The binder covered a surface of an archaeal head-tail adaptor protein made mostly of β-strands, bordered by loops and a short helix near the amino terminus. Aliphatic and aromatic side chains lay there among histidines, amides and acidic groups. The binder was a 65-residue minibinder that met this surface with two helices.

Target sequence: MSDQSFTDLLTQTATILSRTYNSGDIDRFGVPTETIAETEASEPCLIQNLGQTIEFSVKGKSELATYLGFFKVTANISLDSIVIFNNVKYQVINIDDAAGQNHHYEVYLKKMENN

Starting binder sequence: DSFKERSKAFKELFDAGYDLALKSKNGKEKKRLLKAREIQLDYAKKYLDSDSLKEIEEKVKELKQ

Predicted starting complex, target first:
Amino acid sequence: MSDQSFTDLLTQTATILSRTYNSGDIDRFGVPTETIAETEASEPCLIQNLGQTIEFSVKGKSELATYLGFFKVTANISLDSIVIFNNVKYQVINIDDAAGQNHHYEVYLKKMENN
Amino acid sequence: DSFKERSKAFKELFDAGYDLALKSKNGKEKKRLLKAREIQLDYAKKYLDSDSLKEIEEKVKELKQ
Repeated sequence: MSDQSFTDLLTQTATILSRTYNSGDIDRFGVPTETIAETEASEPCLIQNLGQTIEFSVKGKSELATYLGFFKVTANISLDSIVIFNNVKYQVINIDDAAGQNHHYEVYLKKMENN
Repeated sequence: DSFKERSKAFKELFDAGYDLALKSKNGKEKKRLLKAREIQLDYAKKYLDSDSLKEIEEKVKELKQ
């Protein structure tokens, strides 16, 4: 399978923010609360509302994903990343390597609250 | 043409996730993977001819059984 053909299916673009964690503090959701540096990548994607919530256990805490994103396996995205799409920030809750064939990532996302 | 190549790529993307759903031994994981296939199906209607779409629709039906 050609990566270019797959990339053509990913018609949306998200900004992926990755942060260097150095304080030892991690919030309830496993997101680093402090950064020294922030890196930014623009990644093709396909992000869709799940139409329901899917619960994950992240570092012993319950997290509810409401969005699903499809990304290339070469995407610079990890569990520490923040995904920005249409000016909305999403926390990465889970990353599935579909079929274990290094084909694509299925990334579960939660809309971040600004409380 | 490029449409047929895109349809093939989409079907291969769907099949990768479909196989993962079939092999899953965890009920929550299986439901998650099935939901992902249903989301892909919504997009398939924009990218695939009707014959390819029927194949994918049948696979989703089989997965729910």

All structures and binding effects described here were computed, not measured.

In the starting model, the binder's first helix ran from the target's short helix, around Phe6 and Leu9, toward target His103 and Ala98. Its second helix crossed the strands bearing target Gln48, Phe56, Phe70, Asp96 and Glu106. Each trial was made on the best design so far, called the parent, and compared with it.

## Trial 1: I39V

The I39V variant was predicted to keep roughly the affinity of its parent. Binder Ile39, on the second helix, lay against target Gln48, Leu50 and Leu68. Valine, one carbon smaller, no longer reached Leu68, while elsewhere binder Leu13 picked up target Phe70. The loss may have been minor or offset by that gain. The starting design remained the parent.

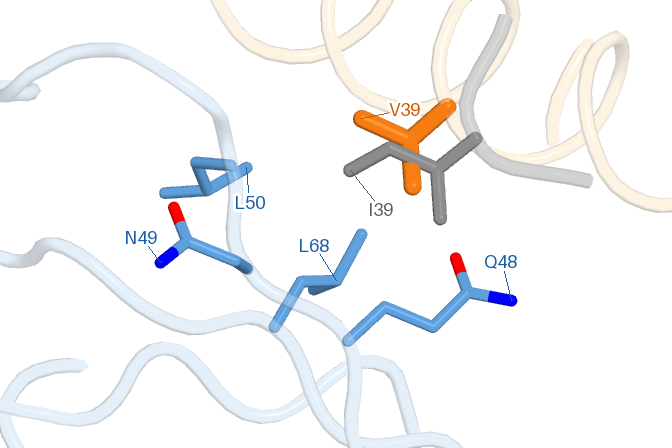
The I39V edit, with the old side chain in gray, the new one in orange, and target Gln48, Asn49, Leu50 and Leu68 in blue. Each close-up shows one of several predicted models, with close polar atoms joined by dashes; the description keeps to bonds found in a majority of the models.

## Trial 2: R37F

For R37F, the prediction was reduced binding. Binder Arg37, on the second helix, had formed a salt bridge with target Glu106, which a phenyl ring cannot do. The variant could not be placed on the target with confidence, so the lost charge pair was a likely cause that no new contacts could confirm. Arginine stayed.

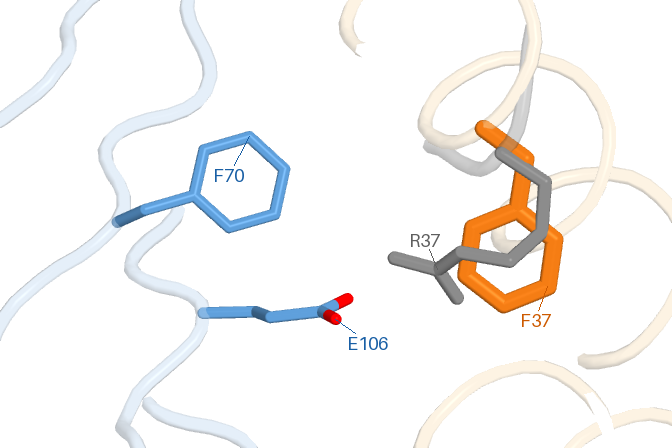
The R37F variant laid onto the parent's pose, near target Phe70 and Glu106.

## Trial 3: K35I

After K35I, the binder was expected to hold the target more tightly than its parent did. Binder Lys35, on the second helix, had rested on target Leu50 and hydrogen-bonded to its backbone. Isoleucine settled against target Gln52 and Ile54 instead, and binder Ile39 lost touch with target Leu68. Burying a compact nonpolar side chain plausibly repaid more than a hydrogen bond from a flexible, well-hydrated lysine. K35I was carried forward.

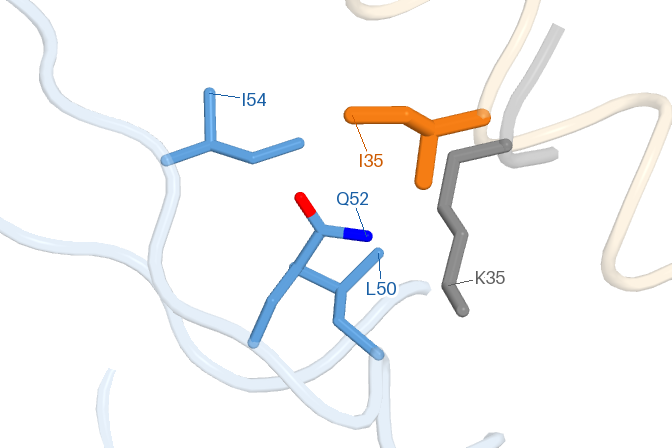
The K35I edit beside target Leu50, Gln52 and Ile54.

## Trial 4: A16L

The A16L edit greatly weakened the computed affinity. Binder Ala16, on the first helix, fitted against target Ala99 and His103, whereas leucine kept only His103. Changes elsewhere looked favorable: binder Arg6 reached target Asp8, binder Ile39 regained target Leu68, and binder Glu29 no longer sat near the like charge of target Asp96. The contacts thus explained little of so large a loss, though leucine may have been too bulky for this close approach. The edit was dropped.

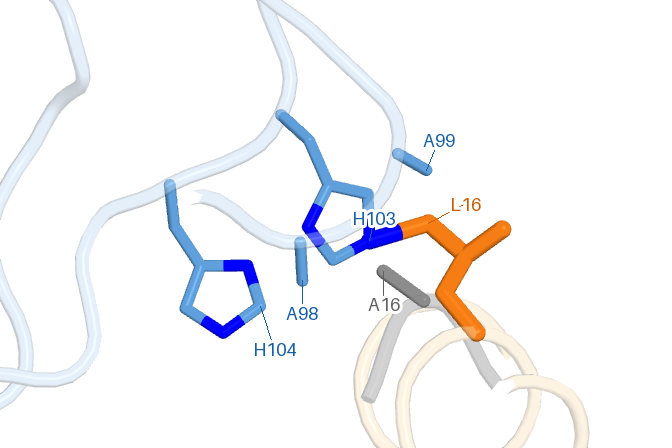
The A16L edit with target Ala98, Ala99, His103 and His104.

## Trial 5: R37Q

The R37Q variant was predicted to lose affinity. Where binder Arg37 had paired with target Glu106, the shorter, neutral glutamine only grazed it. Polarity alone was apparently no substitute for the reach and positive charge of arginine, and the parent stood.

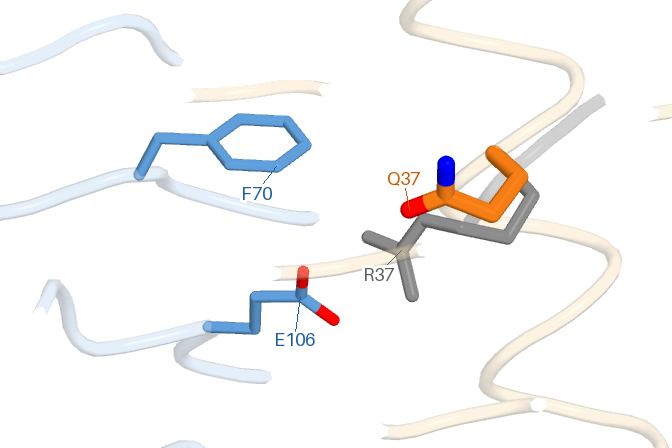
The R37Q edit near target Phe70 and Glu106.

## Trial 6: R32Q

For R32Q, the calculation pointed to sharply reduced binding. Binder Arg32, on the second helix, had lain against target Ile54, Phe56 and Tyr108, with a salt bridge to Asp96 and a backbone hydrogen bond to Tyr108. The glutamine variant gave no reliable bound arrangement. Arginine probably suited this site because its long chain and flat, charged tip can cover nonpolar surface while pairing with an acid. It was retained.

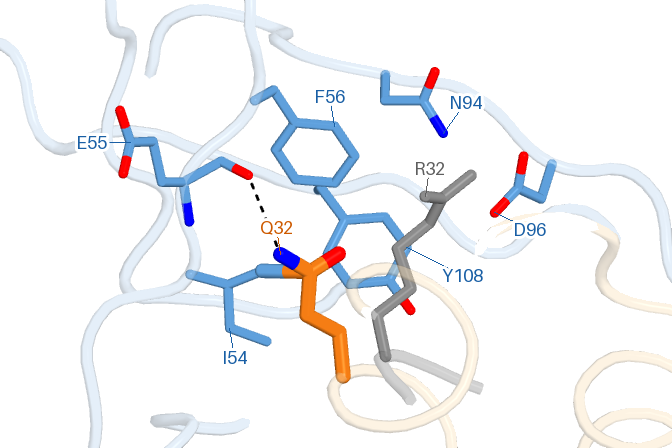
The R32Q edit among target Ile54, Phe56, Asp96 and Tyr108.

## Trial 7: R37F

After R37F, now made on the parent carrying K35I, the modelled binder held the target far more loosely. Again the salt bridge from binder Arg37 to target Glu106 was removed, and again the binding geometry was uncertain. The gain at binder position 35 had evidently not made this charge dispensable, and the edit was discarded.

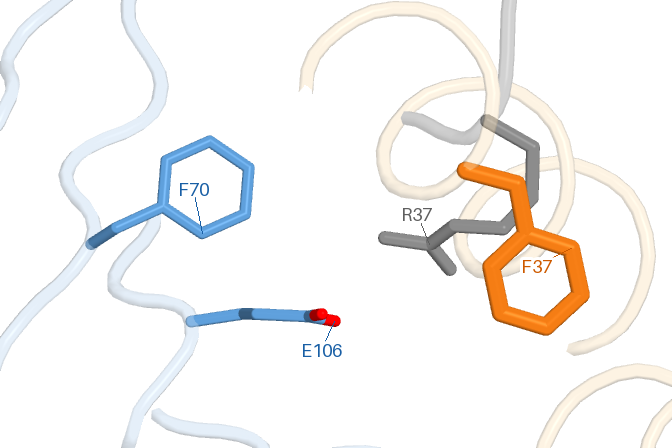
The R37F edit with target Phe70 and Glu106.

## Trial 8: K8V and R32L

Together, K8V and R32L greatly weakened the predicted affinity. Binder Lys8, on the first helix, had no lasting contact with the target, while binder Arg32 joined target Asp96 to the nearby nonpolar patch. No trustworthy placement emerged for the variant. Leucine's inability to form a salt bridge made R32L the likelier cause, but the edits were not tested apart. Neither was kept.

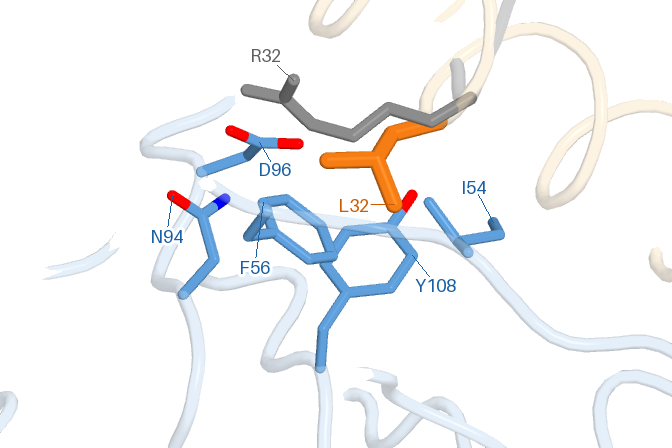
The R32L edit, with the variant laid onto the parent's pose, near target Ile54, Phe56, Asp96 and Tyr108.

## Trial 9: A36T

The A36T variant was expected to lose affinity. Binder Ala36, on the second helix, only brushed target Leu68, Glu106 and Tyr108. Threonine pressed against Leu68 and hydrogen-bonded to Tyr108, but binder Arg32 lost its backbone hydrogen bond to that tyrosine, and binder Ile39 left target Gln48. The larger, branched residue seemed to make its contacts at its neighbors' expense. Alanine stayed.

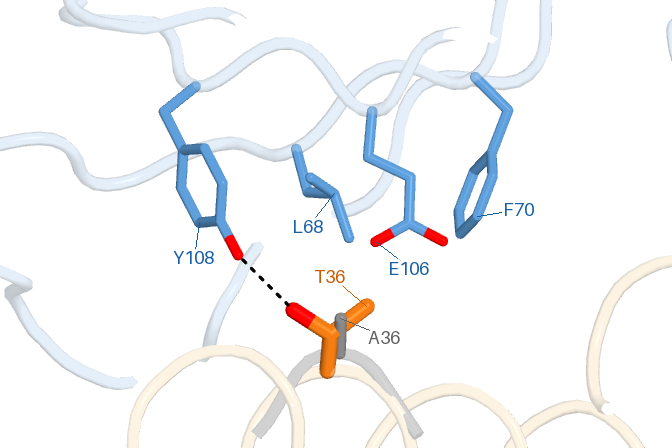
The A36T edit facing target Leu68, Phe70, Glu106 and Tyr108.

## Trial 10: R32K

For R32K, the prediction was reduced binding. Lysine at binder position 32 preserved the salt bridge to target Asp96, the packing against target Phe56 and Tyr108, and the backbone hydrogen bond, but missed target Ile54. The penalty was milder than with glutamine, suggesting that charge supplied part of arginine's value and its larger shape supplied more. The parent was unchanged.

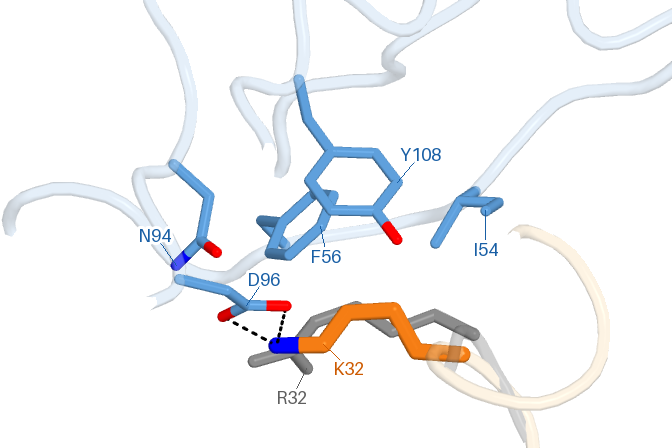
The R32K edit among target Ile54, Phe56, Asp96 and Tyr108.

## Trial 11: L13I

After L13I, the binder's computed hold on the target was looser than the parent's. Binder Leu13, on the first helix, sat among target Phe6, Leu9, His103 and His104. Isoleucine exchanged His103 for target Phe70. Because the two side chains are isomers, shape was the probable cause: branching next to the backbone redistributes the bulk and is somewhat less favorable in a helix. The edit was not kept.

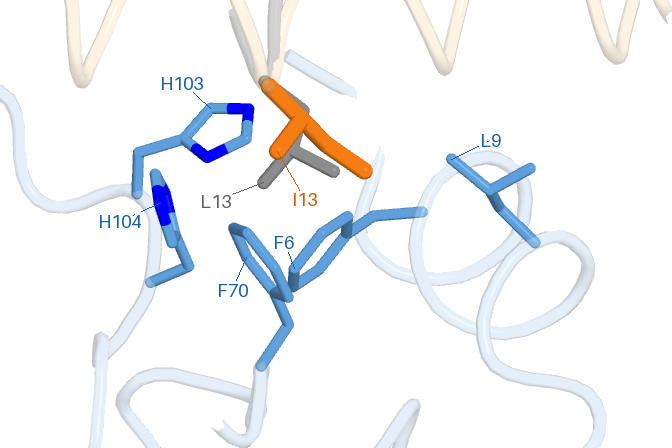
The L13I edit surrounded by target Phe6, Leu9, Phe70, His103 and His104.

## Trial 12: Y47V

The Y47V edit left the predicted affinity about as it was. Binder Tyr47, late in the second helix, touched target Leu9, and valine made no persistent contact in its place. The ring appeared to add little, perhaps because the binder's first helix also covered that leucine. With nothing gained, tyrosine remained.

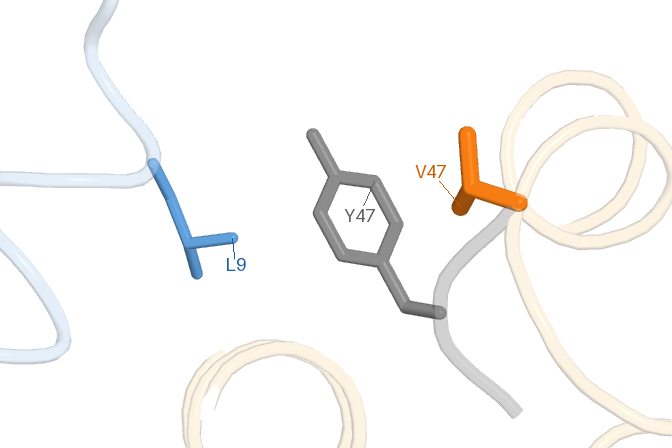
The Y47V edit beside target Leu9.

## Trial 13: Y43L

The Y43L variant was predicted to gain affinity. Binder Tyr43, on the second helix, had lain across target Leu46 and Gln48, and leucine touched only Gln48. This shrinking contact did not explain the gain. Leucine's strong preference for helices, or an easier fit against the strand, may have contributed. Y43L joined K35I in the parent.

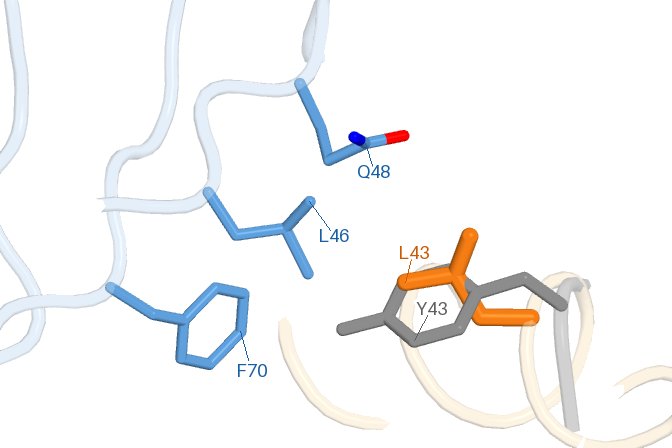
The Y43L edit with target Leu46, Gln48 and Phe70.

## Trial 14: D1S

For D1S, the calculation indicated enhanced binding. Asp1, at the binder's amino terminus, had made no stable contact. Serine lay against target Ser5 and hydrogen-bonded to target Asp8 on the short helix. Replacing a carboxylate with a hydroxyl presumably let this end approach an acid that would otherwise repel it. D1S was carried forward.

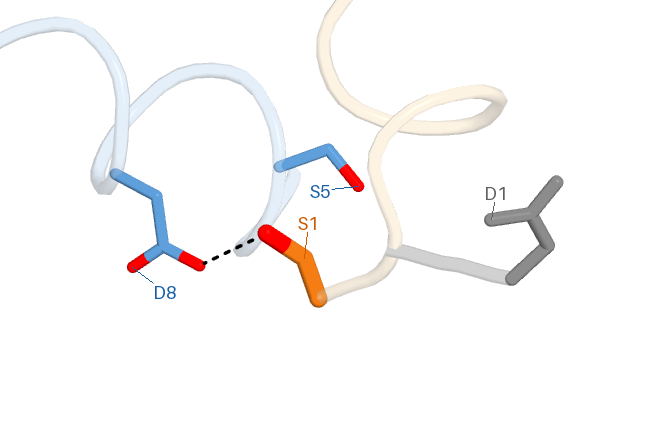
The D1S edit, with the old binder laid onto the new pose, beside target Ser5 and Asp8.

## Trial 15: A36R

After A36R, the binder was expected to hold the target far more loosely than its parent did. Binder Ala36 had lightly touched target Leu68, Phe70, Glu106 and Tyr108, and the arginine variant could not be positioned reliably. Although an acid lay nearby, there was probably too little room for so long a side chain, in keeping with the threonine result. The edit was dropped.

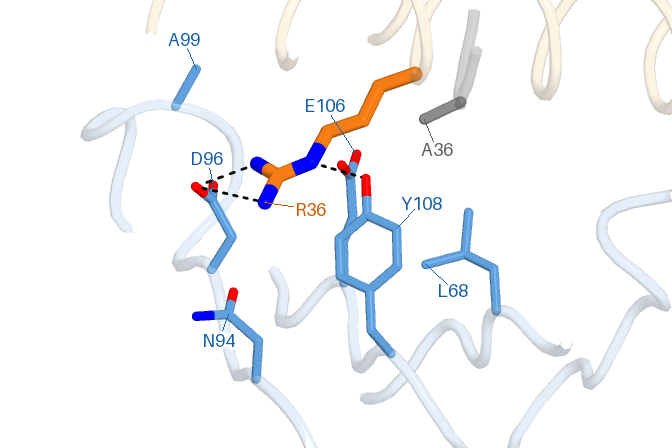
The A36R edit with target Leu68, Asp96, Glu106 and Tyr108.

## Trial 16: L20S

The L20S edit left the modelled affinity essentially unchanged. Binder Leu20, on the first helix, rested on target Ala98, whereas serine hydrogen-bonded to the backbone of target Ala99. A polar contact seemed to replace a nonpolar one at about equal value. The parent kept leucine.

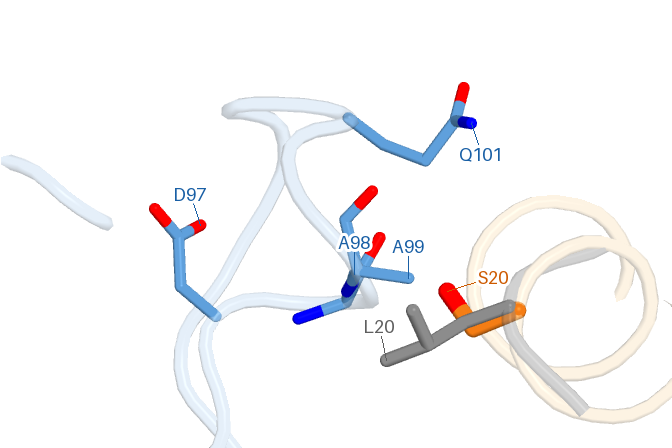
The L20S edit near target Asp97, Ala98, Ala99 and Gln101.

## Trial 17: F10L

The F10L variant was predicted to lose a great deal of affinity. Binder Phe10, on the first helix, touched target Leu9, and so did its replacement, leaving the loss unexplained by the contacts. The ring may have covered that residue more fully or braced the binder's own helices. Phenylalanine was retained.

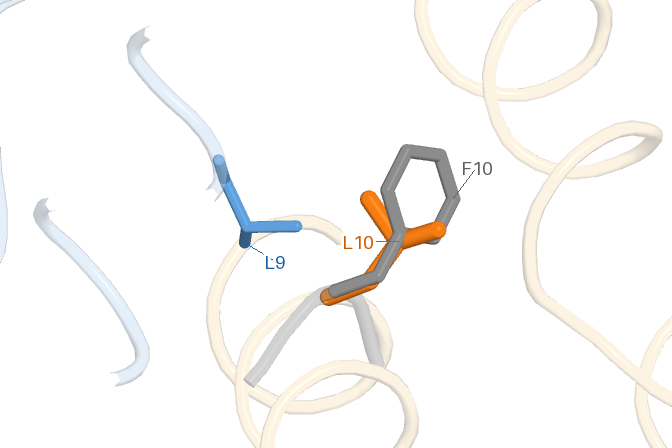
The F10L edit against target Leu9.

## Trial 18: R32E

For R32E, the prediction was severely reduced binding. Glutamate at binder position 32 still lay on target Ile54 and Phe56 and kept the backbone hydrogen bond to target Tyr108, but no longer packed against that ring. It also put a negative charge beside target Asp96, where the salt bridge had been. That reversal probably dominated, and a contact regained between binder Leu13 and target Leu9 did not compensate. The parent stood.

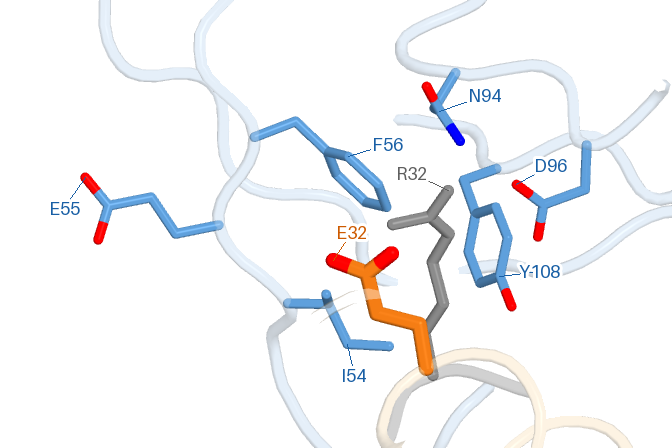
The R32E edit among target Ile54, Phe56, Asp96 and Tyr108.

## Trial 19: L13F and S24A

After L13F and S24A, the binder was predicted to hold the target more tightly than its parent did. Binder Leu13 had touched target Phe6, His103 and His104, and phenylalanine kept these while adding Leu9 and Phe70. Binder position 24, in a loop, had no lasting target contact as serine or alanine. Elsewhere, binder Lys28 gained a hydrogen bond to the backbone of target Glu55, binder Ile39 reached target Phe70, and binder Leu43 left target Gln48. Fuller packing by the new ring was a plausible explanation, but neither edit was tested alone, so the gain belonged to the pair. Both were kept.

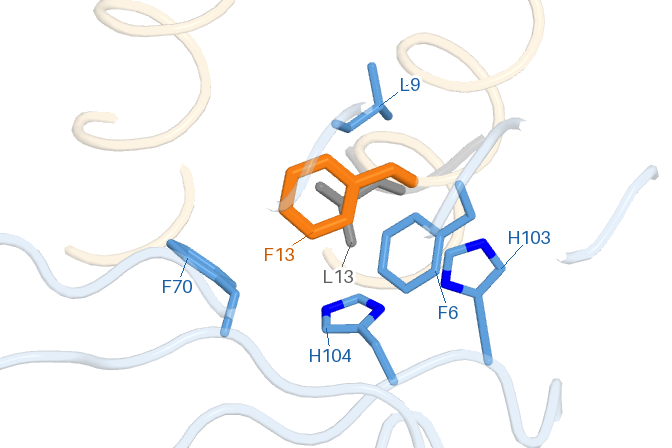
The L13F edit surrounded by target Phe6, Leu9, Phe70, His103 and His104.

## The resulting interface

The best design carried D1S, L13F, S24A, K35I and Y43L. It was predicted to bind far better than the starting design, and its interface was modelled with confidence.

Final binder sequence: SSFKERSKAFKEFFDAGYDLALKAKNGKEKKRLLIAREIQLDLAKKYLDSDSLKEIEEKVKELKQ

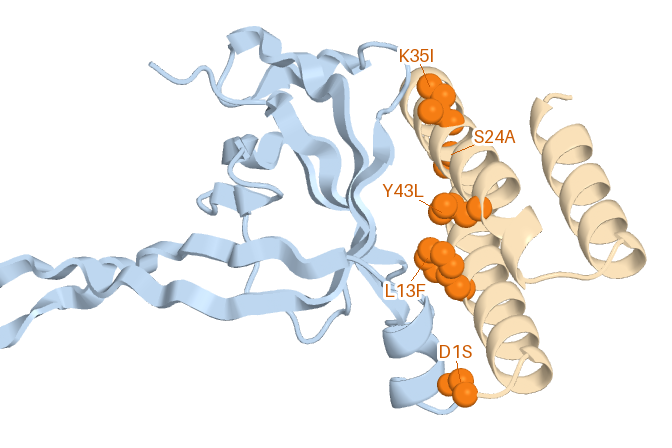
The final complex, with the target in pale blue, the binder in pale orange, and side chains that differ from the start as orange spheres.

The predictions favored a second helix that offered arginines to the target's acids. Binder Arg32 paired with target Asp96 while covering Ile54, Phe56 and Tyr108, and even lysine fell short there. Binder Arg37 paired with target Glu106. Around these, the models preferred isoleucine at binder position 35, against target Ile54, and leucine at 43, for reasons the contacts left open.

On the first helix, the predictions favored phenylalanine at binder position 10, over target Leu9. Phenylalanine at 13, tested only together with Ala24, spanned the target's pocket from Phe6 to Phe70 and the histidines. At the binder's amino terminus, a neutral hydrogen-bond donor suited target Asp8 better than another acid did. Binder positions 20, 39 and 47 each tolerated the smaller residue tried.

The changes to avoid, by these predictions, were removing the positive charge at binder position 32 or 37, shrinking Phe10, branching next to the backbone at 13, and enlarging Ala16 or Ala36, where the target appeared to leave room for only a small side chain.